The problem at this site is one of mixed chemistry. The target, a bacterial peptidyl-prolyl cis-trans isomerase, offers an aromatic hollow lined by its Y70, F92, W101 and F141. Around it lie a greasy methionine (M130), charged residues (D81, R86, K88) and stretches of exposed backbone. A binder must fill the hollow, satisfy the backbone and avoid clashing with the charges. Enzymes of this family speed the cis-trans flip of peptide bonds that precede proline.

Target sequence: MSTISDVSSKAFTQNPYNQGIKNAAEGKKFLEENKHKSEVETTESGLQYKVIKKGSGRNPKASDEVEVHYRGTLLNGQEFDSSYQRNKSTTFKLDQVIAGWTEGLQKMSKGSKFEFYIPPELAYGKMGTMGKIGPNATLIFEVELLDIKH

The binder is a nanobody, numbered sequentially along the chain rather than by an antibody scheme.

Starting nanobody: QVQLVESGGGLVQAGDSLRVSCAGSGFTFSTYLMGWFRQAPGKEREFVASIDSDGSTDYADSVRGRFTISRDNAESMMYLQMNSLKPEDTAVYYCAATLTRDGSRFYPPSKRYWGQGTQVTVSS

This is the structural model for those sequences.
């Protein structure tokens, strides 16, 4: 049986407006703290990333297709997507993805692995998605760049 | 280029039914996750319903049991049948689309596309 606290918390966060307020506050706090870590780079757009593994060769352009392995999580650790769980890499046209991916993957070379911390303005914004990603969600992506197709 | 055009909005009385439509062009309709969002005056745009390429549906709690989403891939059309309409359903209704890779999954890195909206007004 859920406690009174659990019921109130669920009702509050299931309202899209209230979920959006909570997500925005948590994301802002997270990104402010994260940008001060020595291994984290912050770009002019507000995208944050760290390099997990260096690659080699050229970086992709926005017009390229990229083959990746990736994992996406919310700040609470909930995984909303993973190519590793599908045991199959995924190919994206870099100009048909969220803005944080378009910018971020252009910083990667083949064989590299980055972790991206993507503010909602560079992802799904105030509306979220038609699924697991709610309003104003900050996203964490771990991305391994396997191949670049020009 | 991806185009989504909504139609079928209008003024109705509380308790009435209305069907809105979304025509898609410039993409392979059958491979996209499609959905409806709405925006009431002074409020944020909110999720209403979605239908995946395999026909799986989802609904916001506020409309479950009253609204039915469907799609006709042969005609590149998506529909929202709205029954038992309430004044609270008054909003601009927007069609949305995003690519799904394997016919049943949304890939969150993928970009989302929007129509221009159709007005639904429910008077008391």

Its third CDR does most of the work. The binder's P109 sits in the aromatic hollow, its K111 pairs backbone to backbone with the target's Q96, and its L33, F37, F47, S50 and A96 gather around M130. This is the first working design. All structures and outcomes here are computed, not measured, so whether any design truly binds remains unknown.

### Positions 101 and 107

Problem: In the working design, the binder's Y107 lies against the target's F92, while R101 has no lasting contact. Could R to V at position 101 with Y to K at position 107 boost the binder's avidity for the target?

Solution: No, the pair likely reduces binding, and the working design stays. The model settles on no reliable placement for either new side chain. One possible reason is charge: K107 brings a positive charge into the neighbourhood of the target's R86. The two changes are not separated.

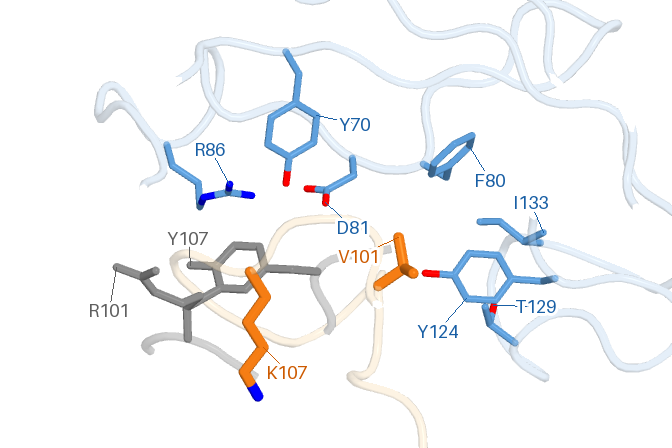
In this close-up of Y107K and R101V, the old side chains are gray, the new ones orange, and the target's residues, including R86, D81 and Y124, blue. Throughout, dashed lines are the polar contacts of just the one model drawn; the discussion ignores those that don't recur across predictions.

### Position 108

Problem: The binder's P108 rests on the target's F80 and D81, and its backbone hydrogen-bonds to Y124. Does P to K at position 108 give better predicted affinity than the working design has?

Solution: No, poorer affinity is predicted, and P108 is kept. No trustworthy position emerges for the lysine. Perhaps, in this setting, a long charged chain replaces proline's compact nonpolar surface badly.

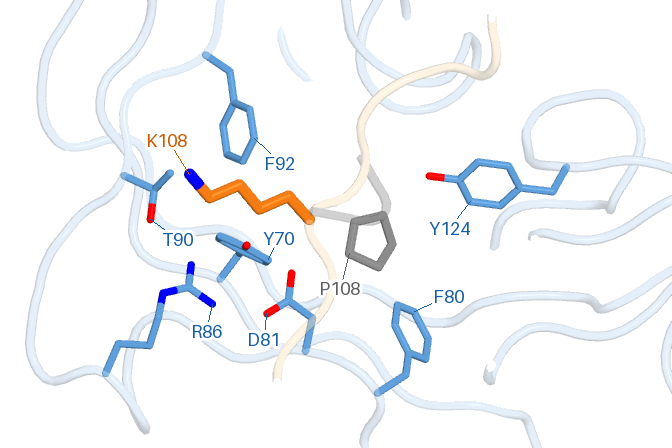
Close-up of P108K with the target's F80, D81, F92 and Y124 among the residues drawn.

### Positions 33, 109 and 110

Problem: The binder's L33 touches the target's M130. P109 fills the hollow formed by Y70, F92, W101 and F141 and pairs through its backbone with I98, while the backbone of S110 bonds to Y124. Do L to S at position 33, P to W at position 109 and S to R at position 110 together bring about stronger binding?

Solution: No, binding is predicted to weaken, and the working design is unchanged. None of the three new residues is placed reliably. Tryptophan's bulk may be too much for a space that holds proline, but the candidate cannot show which change does the harm.

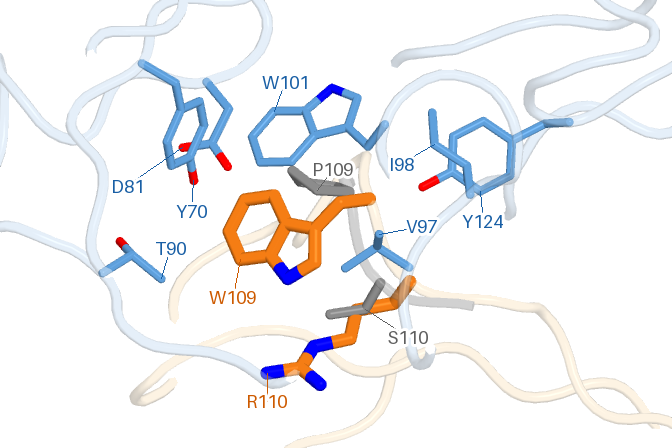
Close-up of P109W and S110R beside the target's Y70, I98, W101 and Y124, among others.

### Position 108, with an aromatic ring

Problem: P108 still lies over the target's F80 and D81. Is P to F at position 108 expected to be affinity-enhancing or affinity-reducing?

Solution: It is expected to be neither, so the change is not carried forward. F108 reaches F80, D81, Y124 and I133 on the target, and the binder's F106 gains D81. In exchange, P109 loses its contact with Y70, and the backbone bond from position 108 to Y124 is gone. The added aromatic surface may simply offset those losses.

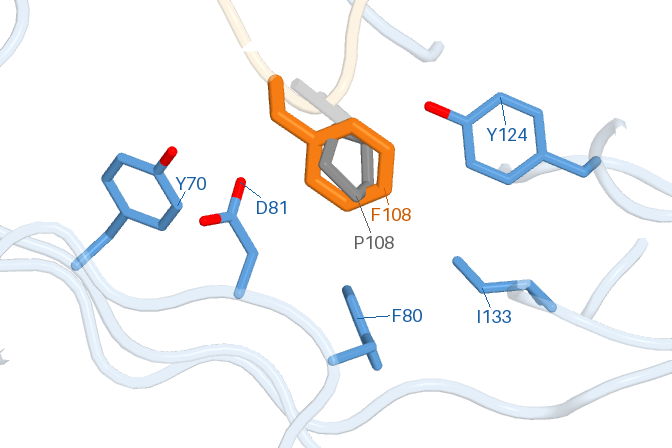
Close-up of P108F with the target's Y70, F80, D81, Y124 and I133.

### Positions 101 and 109

Problem: R101 has no steady partner, and P109 occupies the aromatic hollow. Following R to T at position 101 and P to M at position 109, how does the candidate compare with the working design?

Solution: It is predicted to bind comparably, so neither change is kept. M109 now leans on the target's Q96 instead of the hollow, and the backbone pairings of 109 with I98 and 111 with Q96 disappear, as does the 110 bond to Y124. Meanwhile the binder's D102 forms a salt bridge with K88, and F106 reaches Y70 and F92. These gains plausibly balance the losses.

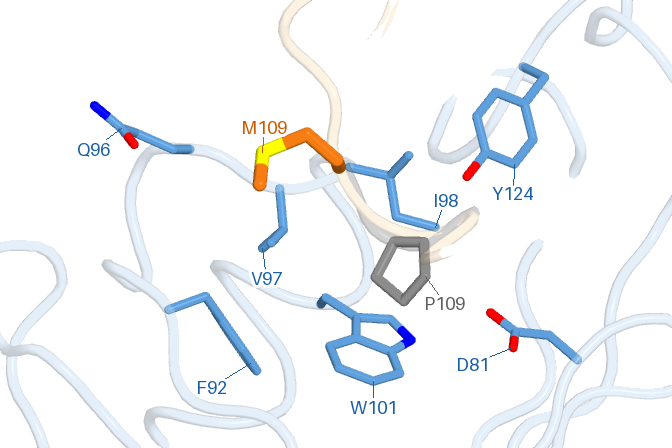
Close-up of P109M with the target's F92, Q96, I98 and W101 among the residues drawn.

### Positions 50, 106 and 109

Problem: The binder's S50 touches the target's M130, F106 lies against Y124 and T129, and P109 sits in the hollow. Assuming a candidate with S to I at position 50, F to L at position 106 and P to I at position 109 were built, would it beat the working design?

Solution: Probably not; it is predicted to fall short, and all three original residues stay. The model gives no dependable contacts for the replacements. Isoleucine lacks proline's compact ring, which may matter in the hollow, though the other two changes could share the blame.

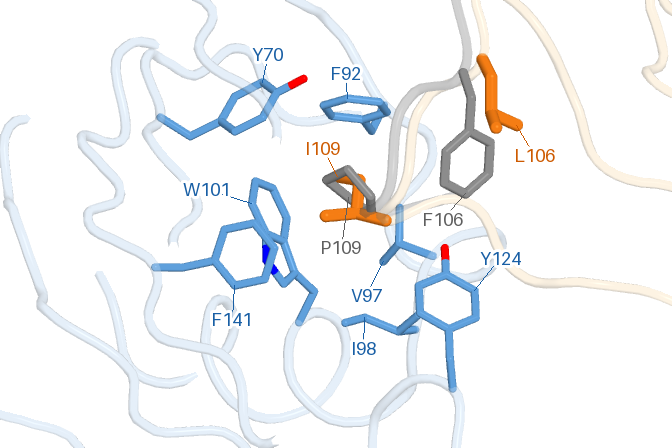
Close-up of P109I and F106L with the target's Y70, F92, W101, Y124 and F141 among the residues drawn.

### Position 107, with a small polar residue

Problem: Y107 of the binder lies against the target's F92. Could Y to N at position 107 boost avidity?

Solution: No, binding likely stays level, and Y107 remains. Asparagine gives up the contact with F92, but its backbone gains a hydrogen bond to Y70. That exchange may explain the even result.

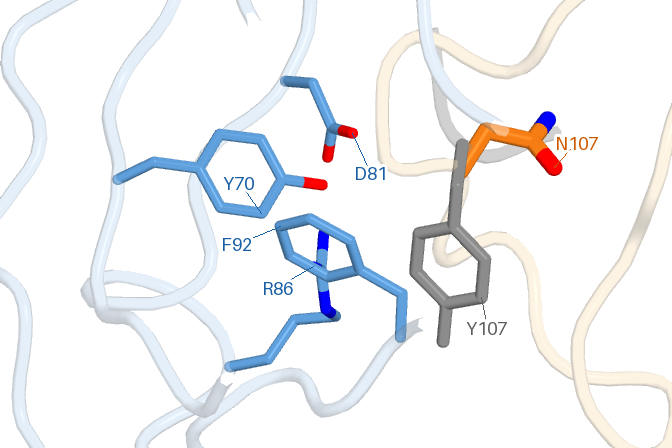
Close-up of Y107N with the target's Y70, D81, R86 and F92.

### Position 32

Problem: The binder's Y32, in the first CDR, has no lasting contact with the target. Does Y to W at position 32 give the binder better predicted affinity than the working design has?

Solution: Yes, better affinity is predicted, and W32 joins the working design. Yet the tryptophan makes no steady contact either, so the contacts do not explain the gain.

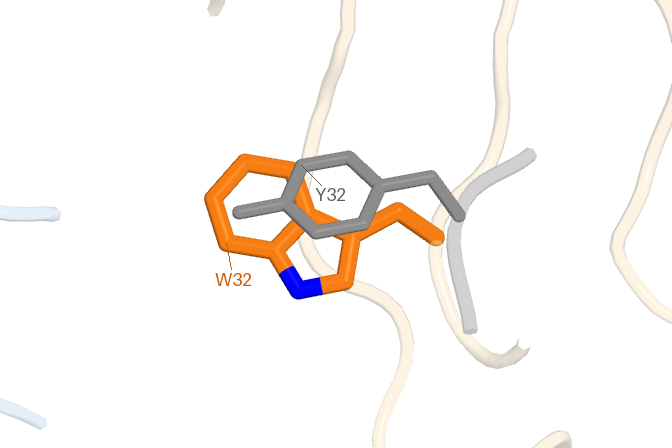
Close-up of Y32W, where no target residue is near enough to be drawn.

### Position 107, with a rigid residue

Problem: In the design now carrying W32, Y107 makes only a faint contact with the target's Y124. Does Y to P at position 107 bring about stronger binding?

Solution: No, binding is predicted to weaken, and Y107 stays. P107 has no reliable placement. Proline is stiff and has no backbone N-H to offer, so it may restrict the loop here.

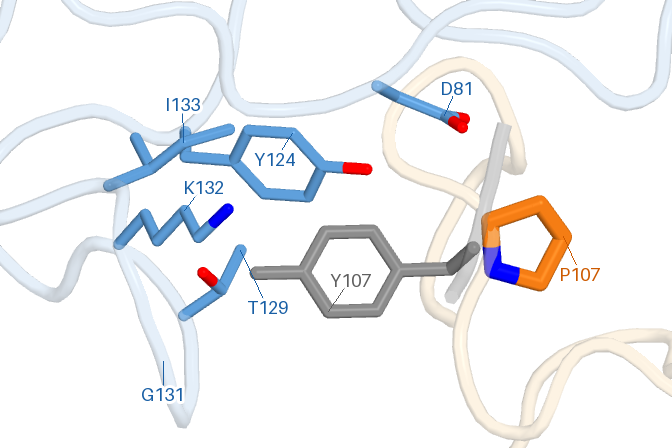
Close-up of Y107P with the target's D81, Y124, T129 and K132 among the residues drawn.

### Positions 97 and 101

Problem: The binder's A97 grazes the target's M130, and R101 touches nothing consistently. Is A to I at position 97 with R to Y at position 101 expected to be affinity-enhancing or affinity-reducing?

Solution: The pair is expected to be reducing, and neither change is kept. No new contacts can be read with confidence. Isoleucine is larger than alanine and may crowd its surroundings, but the effect of Y101 is not isolated.

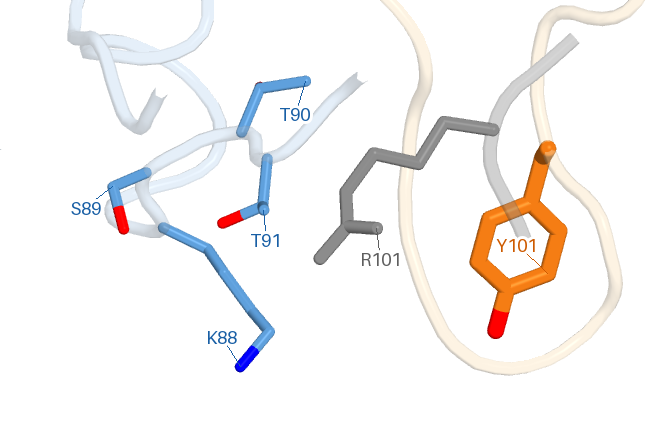
Close-up of R101Y with the target's K88, S89, T90 and T91.

### Position 109 alone

Problem: P109 touches the target's Y70, F92, I98, W101 and F141 and pairs with I98 through its backbone. Following P to A at position 109, how does the candidate compare with the working design?

Solution: It is predicted to bind worse, and P109 is retained. The model no longer places this residue dependably. Alanine offers less nonpolar surface than proline, a likely handicap among so many aromatic rings. As the only change, it carries the loss by itself.

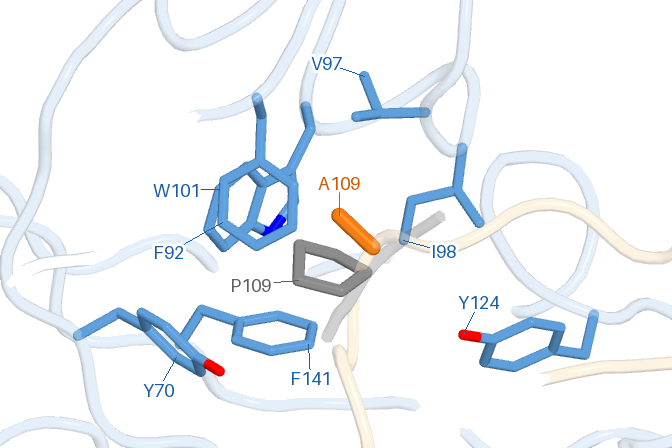
Close-up of P109A with the target's Y70, F92, I98, W101 and F141 among the residues drawn.

### Positions 106, 108 and 109

Problem: The binder's F106 now rests on the target's K132, P108 has slight contacts with Y70, D81, F92 and Y124, and P109 fills the hollow. Assuming F to Y at position 106, P to F at position 108 and P to W at position 109 were built together, would the candidate beat the working design?

Solution: Probably not; it is predicted to fall short, and the working design stands. None of the three is confidently placed. Too much aromatic bulk in one short stretch is a possible cause, but the changes cannot be judged separately.

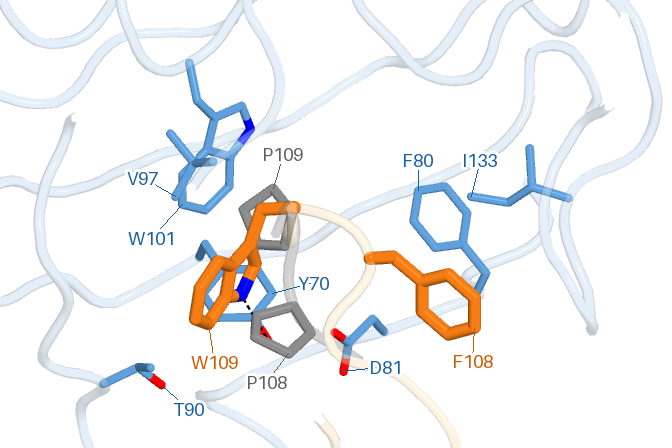
Close-up of P109W and P108F with the target's Y70, F80, D81, W101 and I133 among the residues drawn.

### Positions 99 and 112

Problem: The binder's L99 has no steady contact. The side chain of R112 hydrogen-bonds to the backbone of the target's Y124 and G128 and lies against M130. Could L to A at position 99 with R to H at position 112 boost avidity?

Solution: Yes, the pair likely boosts binding, and both changes enter the working design. H112 contacts T129 and M130 and bonds to the backbone of M130, while A99 only brushes Q96. Y107 also gains R86, although the binder's E44 loses its salt bridge with K126. Histidine can combine polar bonding with ring contact, which may help, but the two changes are not separated.

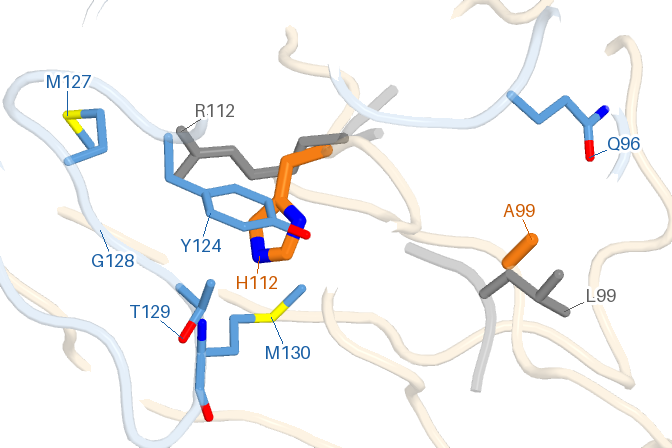
Close-up of R112H and L99A with the target's Q96, Y124, G128, T129 and M130 among the residues drawn.

### Positions 108, 109 and 111

Problem: P108 lies against the target's F80, D81 and I133, and P109 against F92, V97 and W101. K111 touches Q96 and V97, pairs with the Q96 backbone, and uses its side chain to bond the backbone of D95. Do P to N at position 108, P to M at position 109 and K to H at position 111 give better predicted affinity?

Solution: No, much poorer affinity is predicted, and all three residues are kept. No reliable contacts remain at these positions. The trio puts a nonpolar surface and a well-bonded lysine at risk together, which may explain the size of the drop without dividing the blame.

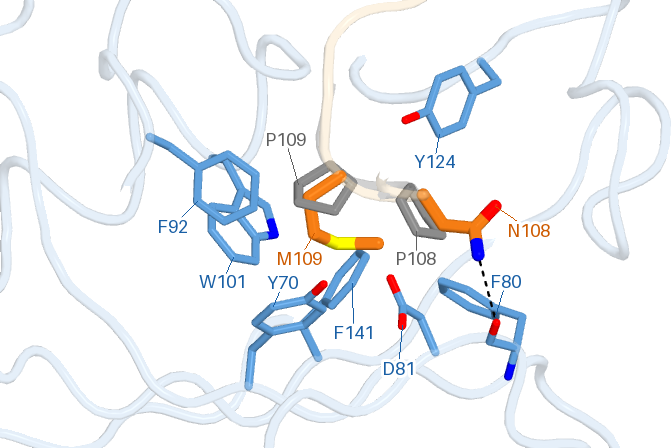
Close-up of P109M and P108N with the target's F80, D81, F92, W101 and Y124 among the residues drawn.

### Positions 100 and 107

Problem: The binder's T100 has no steady contact, while Y107 touches the target's R86 and F92. Do T to N at position 100 and Y to L at position 107 bring about stronger binding?

Solution: Yes, stronger binding is predicted, and both changes are carried forward. The side chain of N100 bonds to the backbone of K93 and Q96 and touches F92 and K93; L107 keeps F92. The whole binder shifts: E44 and R45 engage G131, and A99 meets Q96, while L33 and F47 leave M130. The new polar bonds probably help, but the shift and the paired changes blur the credit.

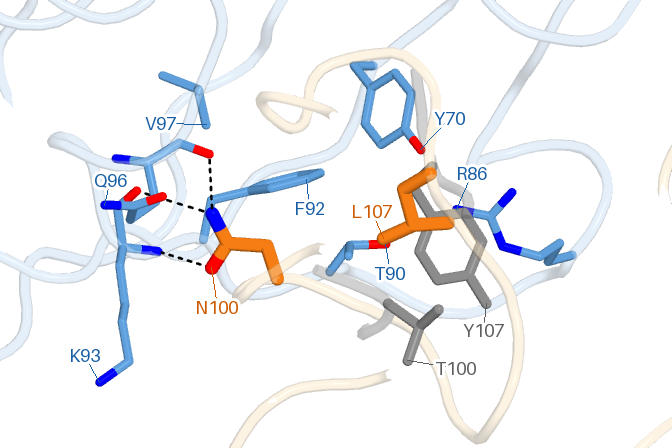
Close-up of Y107L and T100N with the target's R86, F92, K93 and Q96 among the residues drawn.

### Position 113

Problem: The binder's Y113 hydrogen-bonds to the target's Q96. Is Y to N at position 113 expected to be affinity-enhancing or affinity-reducing?

Solution: It is expected to be strongly reducing, and Y113 stays. N113 finds no steady contact, and the binder shifts again: E44 and R45 lose G131, A99 loses Q96, and R45 and F47 return to M127 and M130. Asparagine is shorter and lacks the ring, so it probably cannot replace tyrosine here.

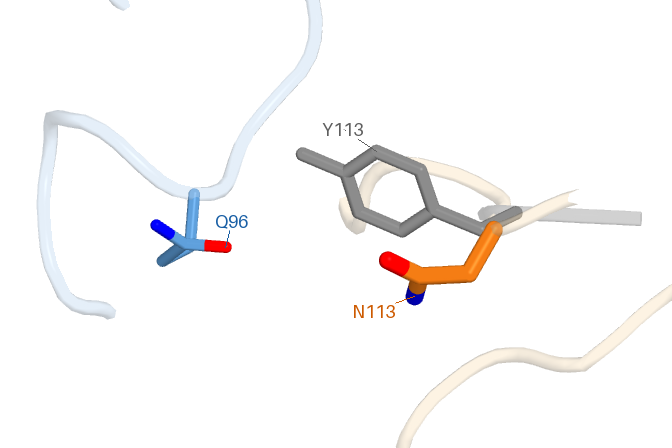
Close-up of Y113N with the target's Q96.

### Positions 104, 108 and 110

Problem: The binder's S104 has no steady contact. P108 touches the target's F80, D81 and M130, with a backbone bond to Y124. S110 bonds to the Q96 backbone through its side chain and to Y124 through its own backbone. Following S to T at position 104, P to K at position 108 and S to A at position 110, how does the candidate compare with the working design?

Solution: It is predicted to bind far better, and all three changes are adopted. K108 lies along F80, T129, M130 and I133, and its backbone bonds to D81. A110 keeps the backbone bond to Y124 but loses the one to Q96; T104 still touches nothing steadily. Lysine's long chain may supply useful nonpolar contact in this shifted pose, though no single change can claim the gain.

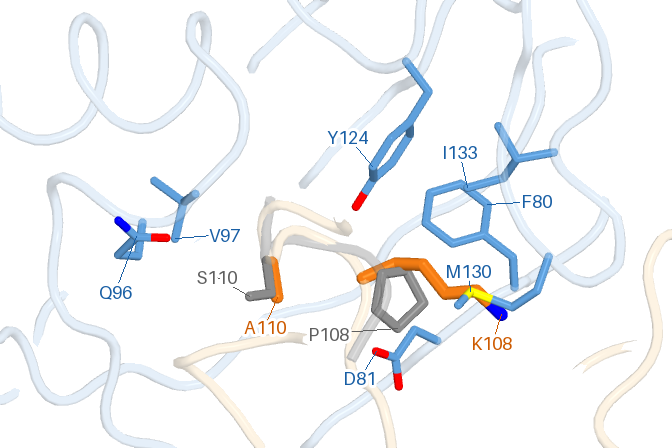
Close-up of P108K and S110A with the target's F80, D81, Y124, M130 and I133 among the residues drawn.

### The overall best

The last working design is the best overall, and is predicted to bind far better than the starting nanobody. It carries W32, A99, N100, T104, L107, K108, A110 and H112.

Final nanobody: QVQLVESGGGLVQAGDSLRVSCAGSGFTFSTWLMGWFRQAPGKEREFVASIDSDGSTDYADSVRGRFTISRDNAESMMYLQMNSLKPEDTAVYYCAATANRDGTRFLKPAKHYWGQGTQVTVSS

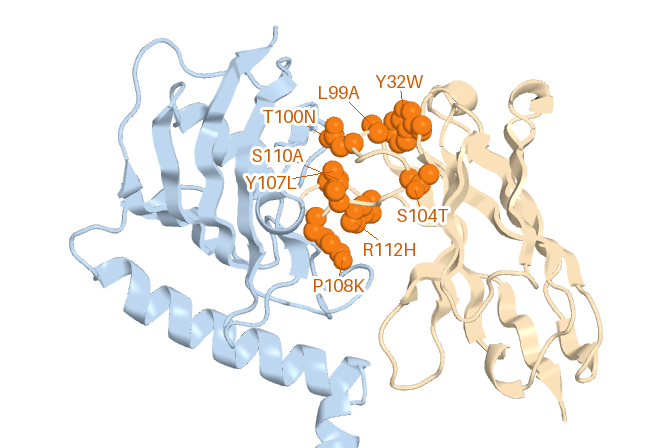
The whole final complex, with the target pale blue, the binder pale orange, and the side chains that differ from the start shown as orange spheres.

### What this target wants from a binder

Problem: Which binder positions carry the interface, and what does each need?

Solution: The predictions favor a compact proline at 109, set among the target's Y70, F92, W101 and F141. Alanine alone weakens it, isoleucine and tryptophan appear only in losing combinations, and methionine holds level once but falls in another set. They also favor tyrosine at 113, bonded to Q96, and keeping lysine at 111, whose backbone pairs with Q96, though histidine there is tried only in company.

Around this core, a polar side chain at 100 can reach the backbone of K93 and Q96, and histidine at 112 suits T129 and M130; both arrive with partner changes. Position 107 accepts leucine beside F92 and tolerates asparagine, but lysine, tested in a pair, and proline fare poorly. Position 108 depends on context: lysine fails alone in the starting design yet belongs to the much stronger final combination. Tryptophan at 32 helps alone, and in the final model it touches Q96, but that contact is absent when the gain first appears.

What to avoid, then, is emptying or overfilling the aromatic hollow, losing the bond to Q96 from position 113, and assuming that a side chain's value stays fixed when the binder's pose shifts.